The target is a rhodanese-like domain-containing protein from Alphaproteobacteria.

Target sequence: MHATALASHILRTLMLAVMLAFSAHAQAQEPRSMDALDAHTRSEAGNLVLVDIRTPEEWRRTGIGQAAHPLSMLDRDFLARLDAILEGDRTRPLALICASGVRSALVARALPGYGFTHVYDVSEGMTGSRAGPGWVARKLPVRQP

Starting binder sequence: MSRSLMDELRDLAYEIERSGDPEFAAEMLEEFKRARRRARAAARAGGPEAGRREIMEALRRLAERARQHRQQQQQ

Folding the sequences together gives this model.
Amino acid sequence: MHATALASHILRTLMLAVMLAFSAHAQAQEPRSMDALDAHTRSEAGNLVLVDIRTPEEWRRTGIGQAAHPLSMLDRDFLARLDAILEGDRTRPLALICASGVRSALVARALPGYGFTHVYDVSEGMTGSRAGPGWVARKLPVRQP
Amino acid sequence: MSRSLMDELRDLAYEIERSGDPEFAAEMLEEFKRARRRARAAARAGGPEAGRREIMEALRRLAERARQHRQQQQQ
Repeated sequence: MHATALASHILRTLMLAVMLAFSAHAQAQEPRSMDALDAHTRSEAGNLVLVDIRTPEEWRRTGIGQAAHPLSMLDRDFLARLDAILEGDRTRPLALICASGVRSALVARALPGYGFTHVYDVSEGMTGSRAGPGWVARKLPVRQP
Repeated sequence: MSRSLMDELRDLAYEIERSGDPEFAAEMLEEFKRARRRARAAARAGGPEAGRREIMEALRRLAERARQHRQQQQQ
């Protein structure tokens, strides 16, 4: 009984230490940027999971990228639902897109701390930024979610 | 109870979007990038918990600035 409880405590402690070290290391990495054309091309080919983190109102206004998954960052279950979209594989290539790149930049930089190891930021967004004209202005395909 | 990194990011994003001010939004993003650099340095010097404390404190401060910015817009 005591040996089993000690082993469980040691394992839990070791797992916490590994998670903390991984989290700090992941936070040191800057996410890679991707333009909207690349995000469209790769998500259509099945080589990239594209997630639109805007609000449902914003999705209705513009549509979302053709192969994109709608998941608002304001959703309290965001991480669990993101994990489900990735089918439990947090190493899959993942790109985030929002309106003008600010929200996606914030989230893309936080996700490595949660074990998402291959994250891109579509910095020009759906509606444009200094990084580029955006999905809509590039006339890339949209759908209603 | 305790707030997660995602909780703090939601607060910041919400306030930035409500401001409707793209120059303010760009400023907040640049401040967040600087805070991440400070958190990285803190983690190297004092371990992963020091880095986490730095980024969490920075996010709370940025969200407060965003709330104050919105209040000034309402005057």

Every structure and every effect on binding described here is a computed prediction, not a measurement.

## Leu5 to Ile

Leu5, in the binder's first helix, rests against target Ala110 and Tyr114. What does Leu5 to Ile do to the predicted strength of the complex?

Nothing notable, so the starting design remains the running best. Isoleucine only grazes those residues, suggesting that close packing here is dispensable.

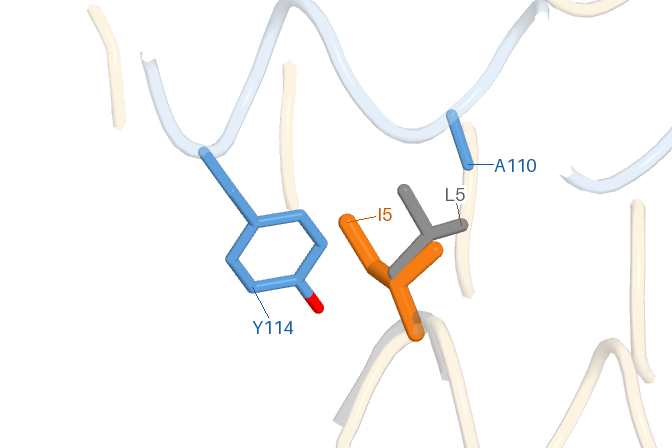
Binder Leu5 (gray) to Ile (orange), with target Ala110 and Tyr114 (blue). Throughout, dashed lines are the polar contacts of just the one model drawn; some don't hold up in repeat predictions, and the text doesn't count them.

## Leu9 to Phe

A turn along, binder Leu9 lies against target Leu106. Is the Leu9 to Phe variant predicted to strengthen or weaken binding?

To weaken it greatly, leaving no reliable pose. The ring may be too bulky for this spot.

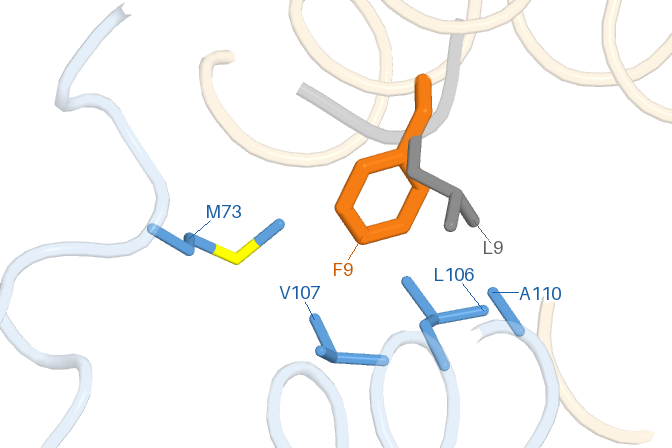
Leu9 to Phe, overlaid on the earlier pose, with target Met73, Leu106, Val107 and Ala110.

## Leu29 to Arg

Leu29, in the binder's second helix, meets target Ala105. What happens to binding if we go with Leu29 to Arg?

Predicted binding gets much weaker, and the binder's placement becomes uncertain. A charged group is probably costly to bury against nonpolar alanine.

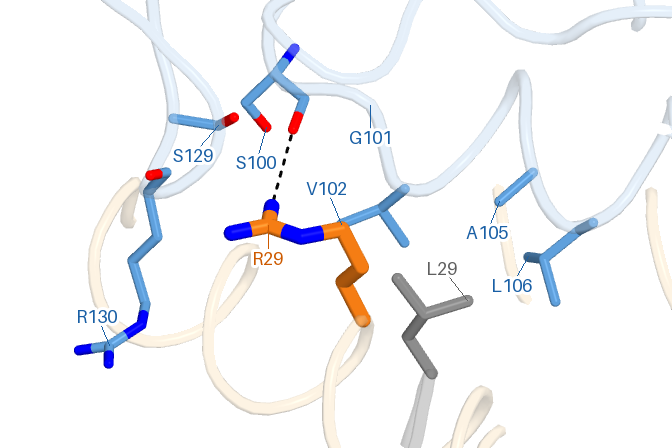
Leu29 to Arg, with target residues including Val102, Ala105, Leu106 and Arg130.

## Leu9 to Ala

What does Leu9 to Ala, which shortens a binder side chain touching target Leu106, do to the strength of the complex?

It weakens the modelled complex sharply, with no dependable pose. Alanine probably leaves a gap; together with the phenylalanine result, this suggests a site that fits leucine's size closely.

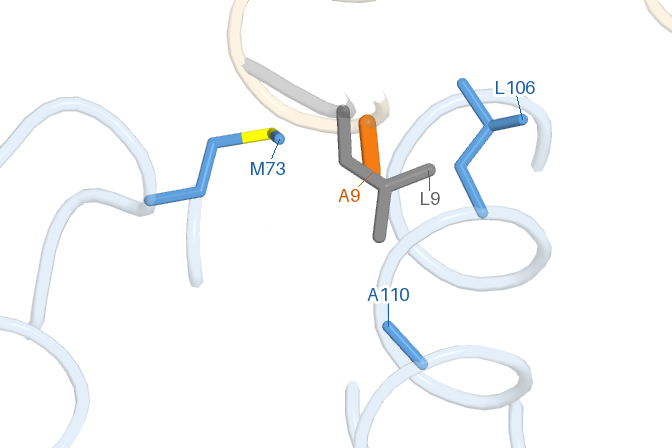
Leu9 to Ala, with target Met73, Leu106 and Ala110.

## Leu29 to Tyr

Is Leu29 to Tyr, at the binder's contact with target Ala105, predicted to strengthen or weaken binding?

To weaken it severely, and the binder cannot be placed with confidence. Tyrosine and arginine are both larger and more polar than leucine, so either property could be responsible.

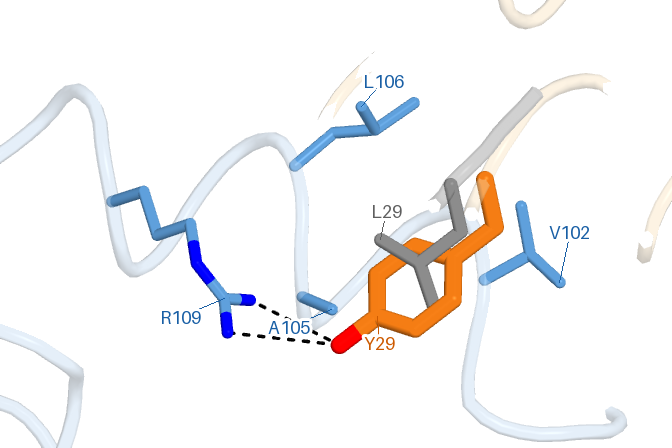
Leu29 to Tyr, with target Val102, Ala105, Leu106 and Arg109.

## Ala13 to Ser

Ala13, in the binder's first helix, nestles against target Met73 and Arg103. What happens to binding with Ala13 to Ser?

It is predicted to improve, and this variant becomes the running best. Serine only brushes target Met73, Arg103 and Leu106, so the contacts do not explain the gain. A small polar group may suit the neighbourhood of Arg103.

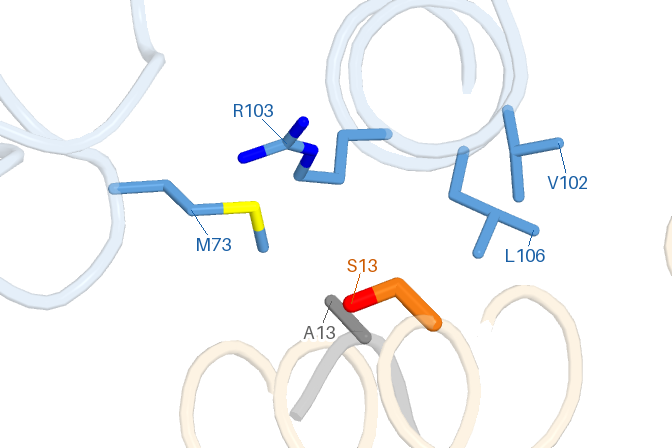
Ala13 to Ser, with target Met73, Val102, Arg103 and Leu106.

## Ser2 to Pro

Binder Ser2 sits in the N-terminal loop, without lasting target contact. What does Ser2 to Pro do to the computed strength of the complex?

Very little, and Ser2 stays. Proline makes no steady contact either, which probably explains the indifference, although binder Leu9 and Ser13 settle against target Leu106 and Met73, respectively.

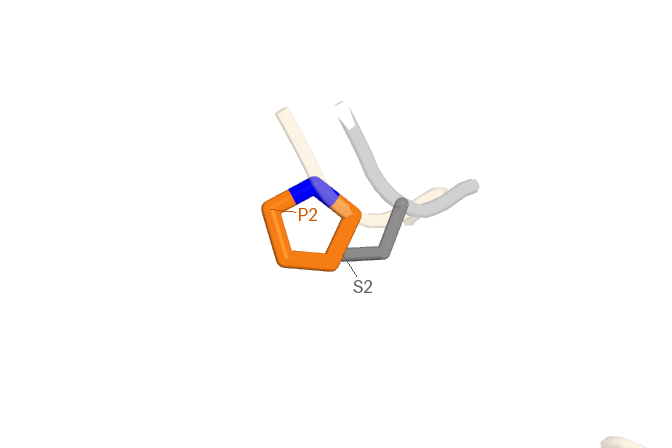
Ser2 to Pro, with no target residue near enough to draw.

## Glu17 to Asp

Glu17, in the binder's first helix, lies against target Arg103 and forms a salt bridge with it. Is the Glu17 to Asp variant predicted to bind more or less strongly?

Less strongly, despite added packing elsewhere. Aspartate keeps the bridge but loses the packing against Arg103 and sits near target Glu58. Shorter reach and repulsion between the acids may both contribute.

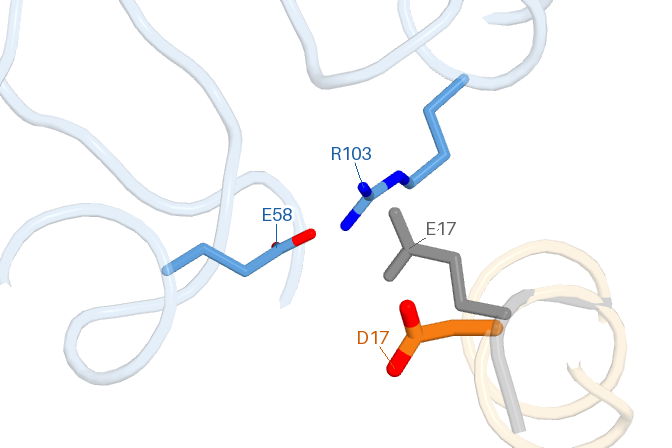
Glu17 to Asp, the earlier binder overlaid on the new pose, with target Glu58 and Arg103.

## Glu23 to Trp

Glu23, in the binder's second helix, just skims target Arg130. What happens to binding if we choose Glu23 to Trp?

Predicted binding falls steeply, and no trustworthy pose emerges. So faint a contact hardly explains this, though lost charge attraction or added bulk could matter.

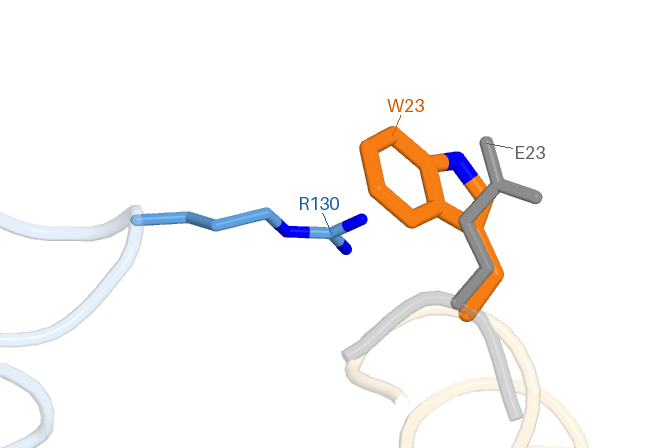
Glu23 to Trp, overlaid on the earlier pose, with target Arg130.

## Ile16 to His

Ile16, in the binder's first helix, presses against target Val102. What does Ile16 to His do to the strength of the complex?

It is predicted to weaken it greatly, leaving the pose unresolved. A flat, polar ring is probably a poor partner for valine's branched hydrocarbon.

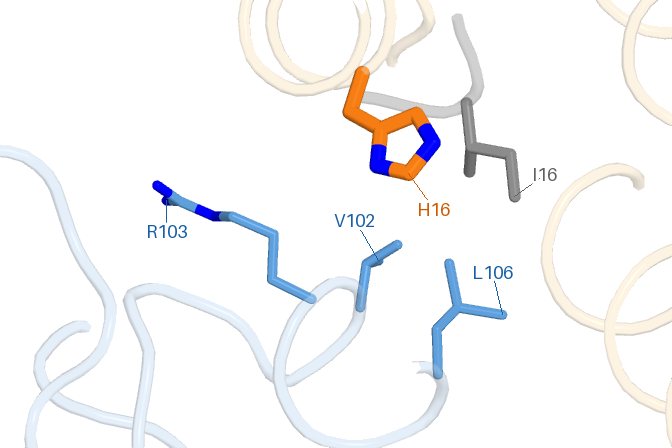
Ile16 to His, overlaid on the earlier pose, with target Val102, Arg103 and Leu106.

## Arg10 to Phe

From the first helix, binder Arg10 reaches a target loop, touching Met73 and Leu74 and hydrogen bonding to the backbone of Met73 and Asp75. Is Arg10 to Phe predicted to strengthen or weaken binding?

To weaken it. The ring contacts target Met73, Leu74 and Arg103 but cannot make those hydrogen bonds, a likely part of the cost. Contacts elsewhere also shift.

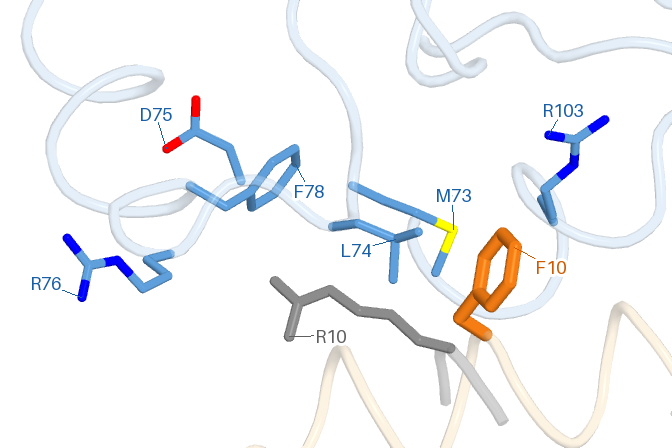
Arg10 to Phe, with target residues including Met73, Leu74, Asp75 and Arg103.

## Arg10 to Gln

What happens to binding if the same binder residue, bonded to the target's Met73 and Asp75 backbone, goes from Arg10 to Gln?

Modelled binding gets weaker. Glutamine keeps the backbone bonds and the Leu74 contact but no longer packs against Met73. Hydrogen bonding alone thus seems insufficient; arginine's length or charge may also count.

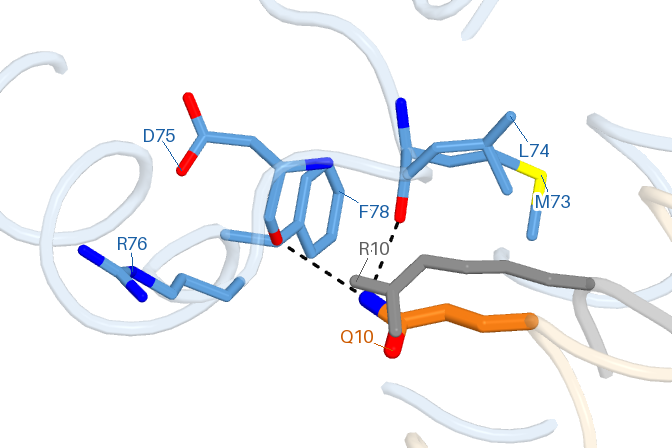
Arg10 to Gln, with target Met73, Leu74, Asp75, Arg76 and Phe78.

## Leu5 to Phe

What does Leu5 to Phe, where the binder meets target Ala110 and Tyr114, do to the predicted strength of the complex?

It weakens it. Phenylalanine keeps both partners and nearby packing increases, but binder Arg36 loses a hydrogen bond to the backbone of target Arg109. Unlike isoleucine, the ring adds bulk, which may nudge the binder.

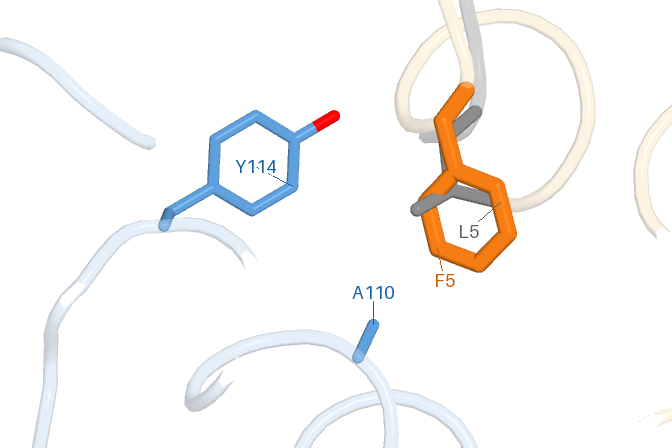
Leu5 to Phe, with target Ala110 and Tyr114.

## Lys33 to Ile

Lys33, in the binder's second helix, leans on target Arg109, bringing positive charges together. Is the Lys33 to Ile variant predicted to strengthen or weaken binding?

To weaken it. Isoleucine keeps the contact without the repulsion, while binder Arg10 loses packing against target Met73. The cause is unclear, but this position may prefer a polar side chain.

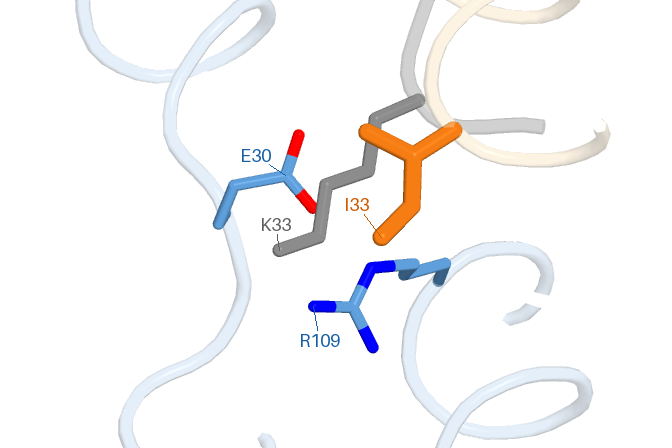
Lys33 to Ile, with target Glu30 and Arg109.

## Phe32 to Tyr

Phe32, in the binder's second helix, lies across target Leu106 and Arg109. What happens to binding if we go with Phe32 to Tyr?

Predicted binding improves greatly, and Tyr32 joins Ser13 in the running best. Tyrosine keeps the ring's contacts and adds a hydrogen bond to the backbone of target Leu106, the likely source of the gain. Binder Leu9 and Leu29 also close onto Leu106. Binder Arg36 meets target Ala110, giving up both its salt bridge to target Glu30 and its closeness to Arg109's charge.

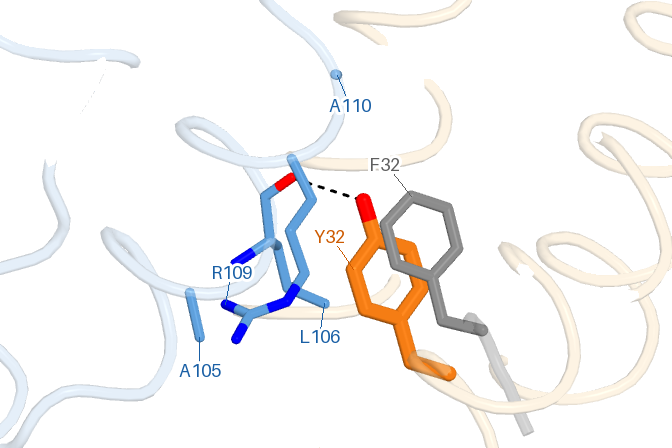
Phe32 to Tyr, with target Ala105, Leu106, Arg109 and Ala110.

## Arg36 to Trp

A turn further on, binder Arg36 now rests on target Arg109 and Ala110. What does Arg36 to Trp do to the modelled strength of the complex?

Nothing much, so Arg36 is retained. Tryptophan covers the same residues, suggesting that this contact does not depend on charge.

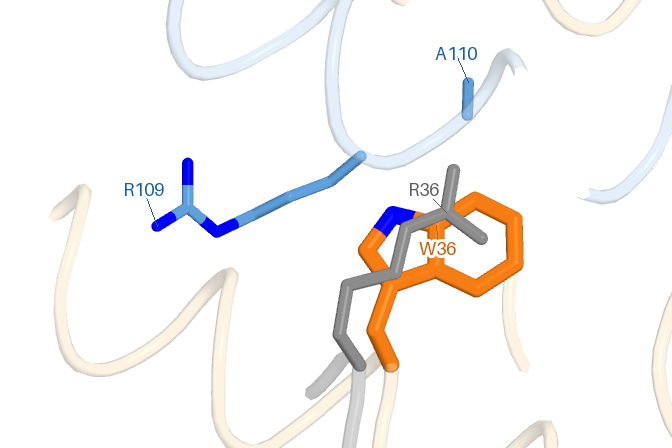
Arg36 to Trp, with target Arg109 and Ala110.

## Lys33 to Asp

Binder Lys33 still sits against the like-charged target Arg109. Is Lys33 to Asp predicted to strengthen or weaken binding?

Neither; predicted binding stays about the same, and Lys33 remains. Aspartate keeps the packing and forms a salt bridge with Arg109, while binder Arg36 loses contact with target Ala110. The cost of shedding water may offset the new attraction.

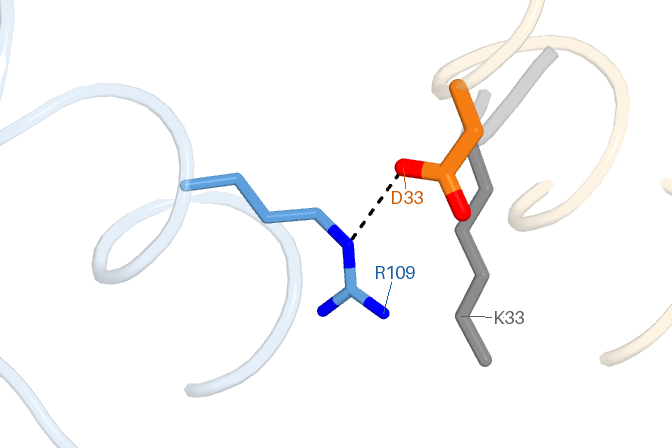
Lys33 to Asp, with target Arg109.

## Leu5 to Ile alongside Ser13 and Tyr32

In the running best, binder Leu5 rests on target Tyr114. What happens to binding with Leu5 to Ile in this setting?

The prediction is roughly unchanged, and Leu5 is kept. Isoleucine again makes only glancing contact with target Ala110 and Tyr114, so either isomer appears acceptable.

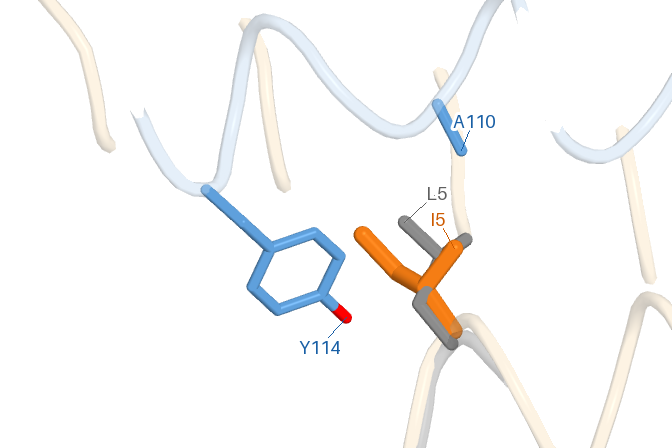
Leu5 to Ile, with target Ala110 and Tyr114.

## What does this target want from a binder?

The best design overall carries two substitutions, Ala13 to Ser and Phe32 to Tyr. Its interface is modelled with confidence, and its predicted binding is far better than at the start.

Final binder sequence: MSRSLMDELRDLSYEIERSGDPEFAAEMLEEYKRARRRARAAARAGGPEAGRREIMEALRRLAERARQHRQQQQQ

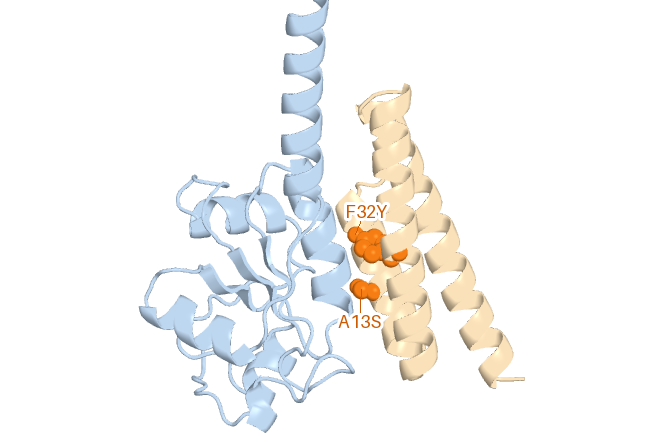
The final complex, with the target pale blue, the binder pale orange, and binder Ser13 and Tyr32 as orange spheres.

The predictions favor medium-sized aliphatic side chains against the target helix bearing Val102, Ala105 and Leu106. Binder Leu9, Ile16 and Leu29 supply these, along with the untested Leu12. Beside them, tyrosine at binder position 32 combines ring packing with a hydrogen bond to the target backbone.

Among the binder's polar residues, the predictions favor arginine at 10 for the target's Met73 to Asp75 loop, and serine at 13 and glutamate at 17 for target Arg103. There is more freedom at binder positions 2, 5, 33 and 36, which accept proline, isoleucine, aspartate and tryptophan, respectively, without clear gain.

In the binder, the predictions argue most strongly against resizing Leu9, placing polar or bulky groups at 16 or 29, and putting tryptophan at 23. They also disfavor phenylalanine at 5, phenylalanine or glutamine at 10, aspartate at 17 and isoleucine at 33.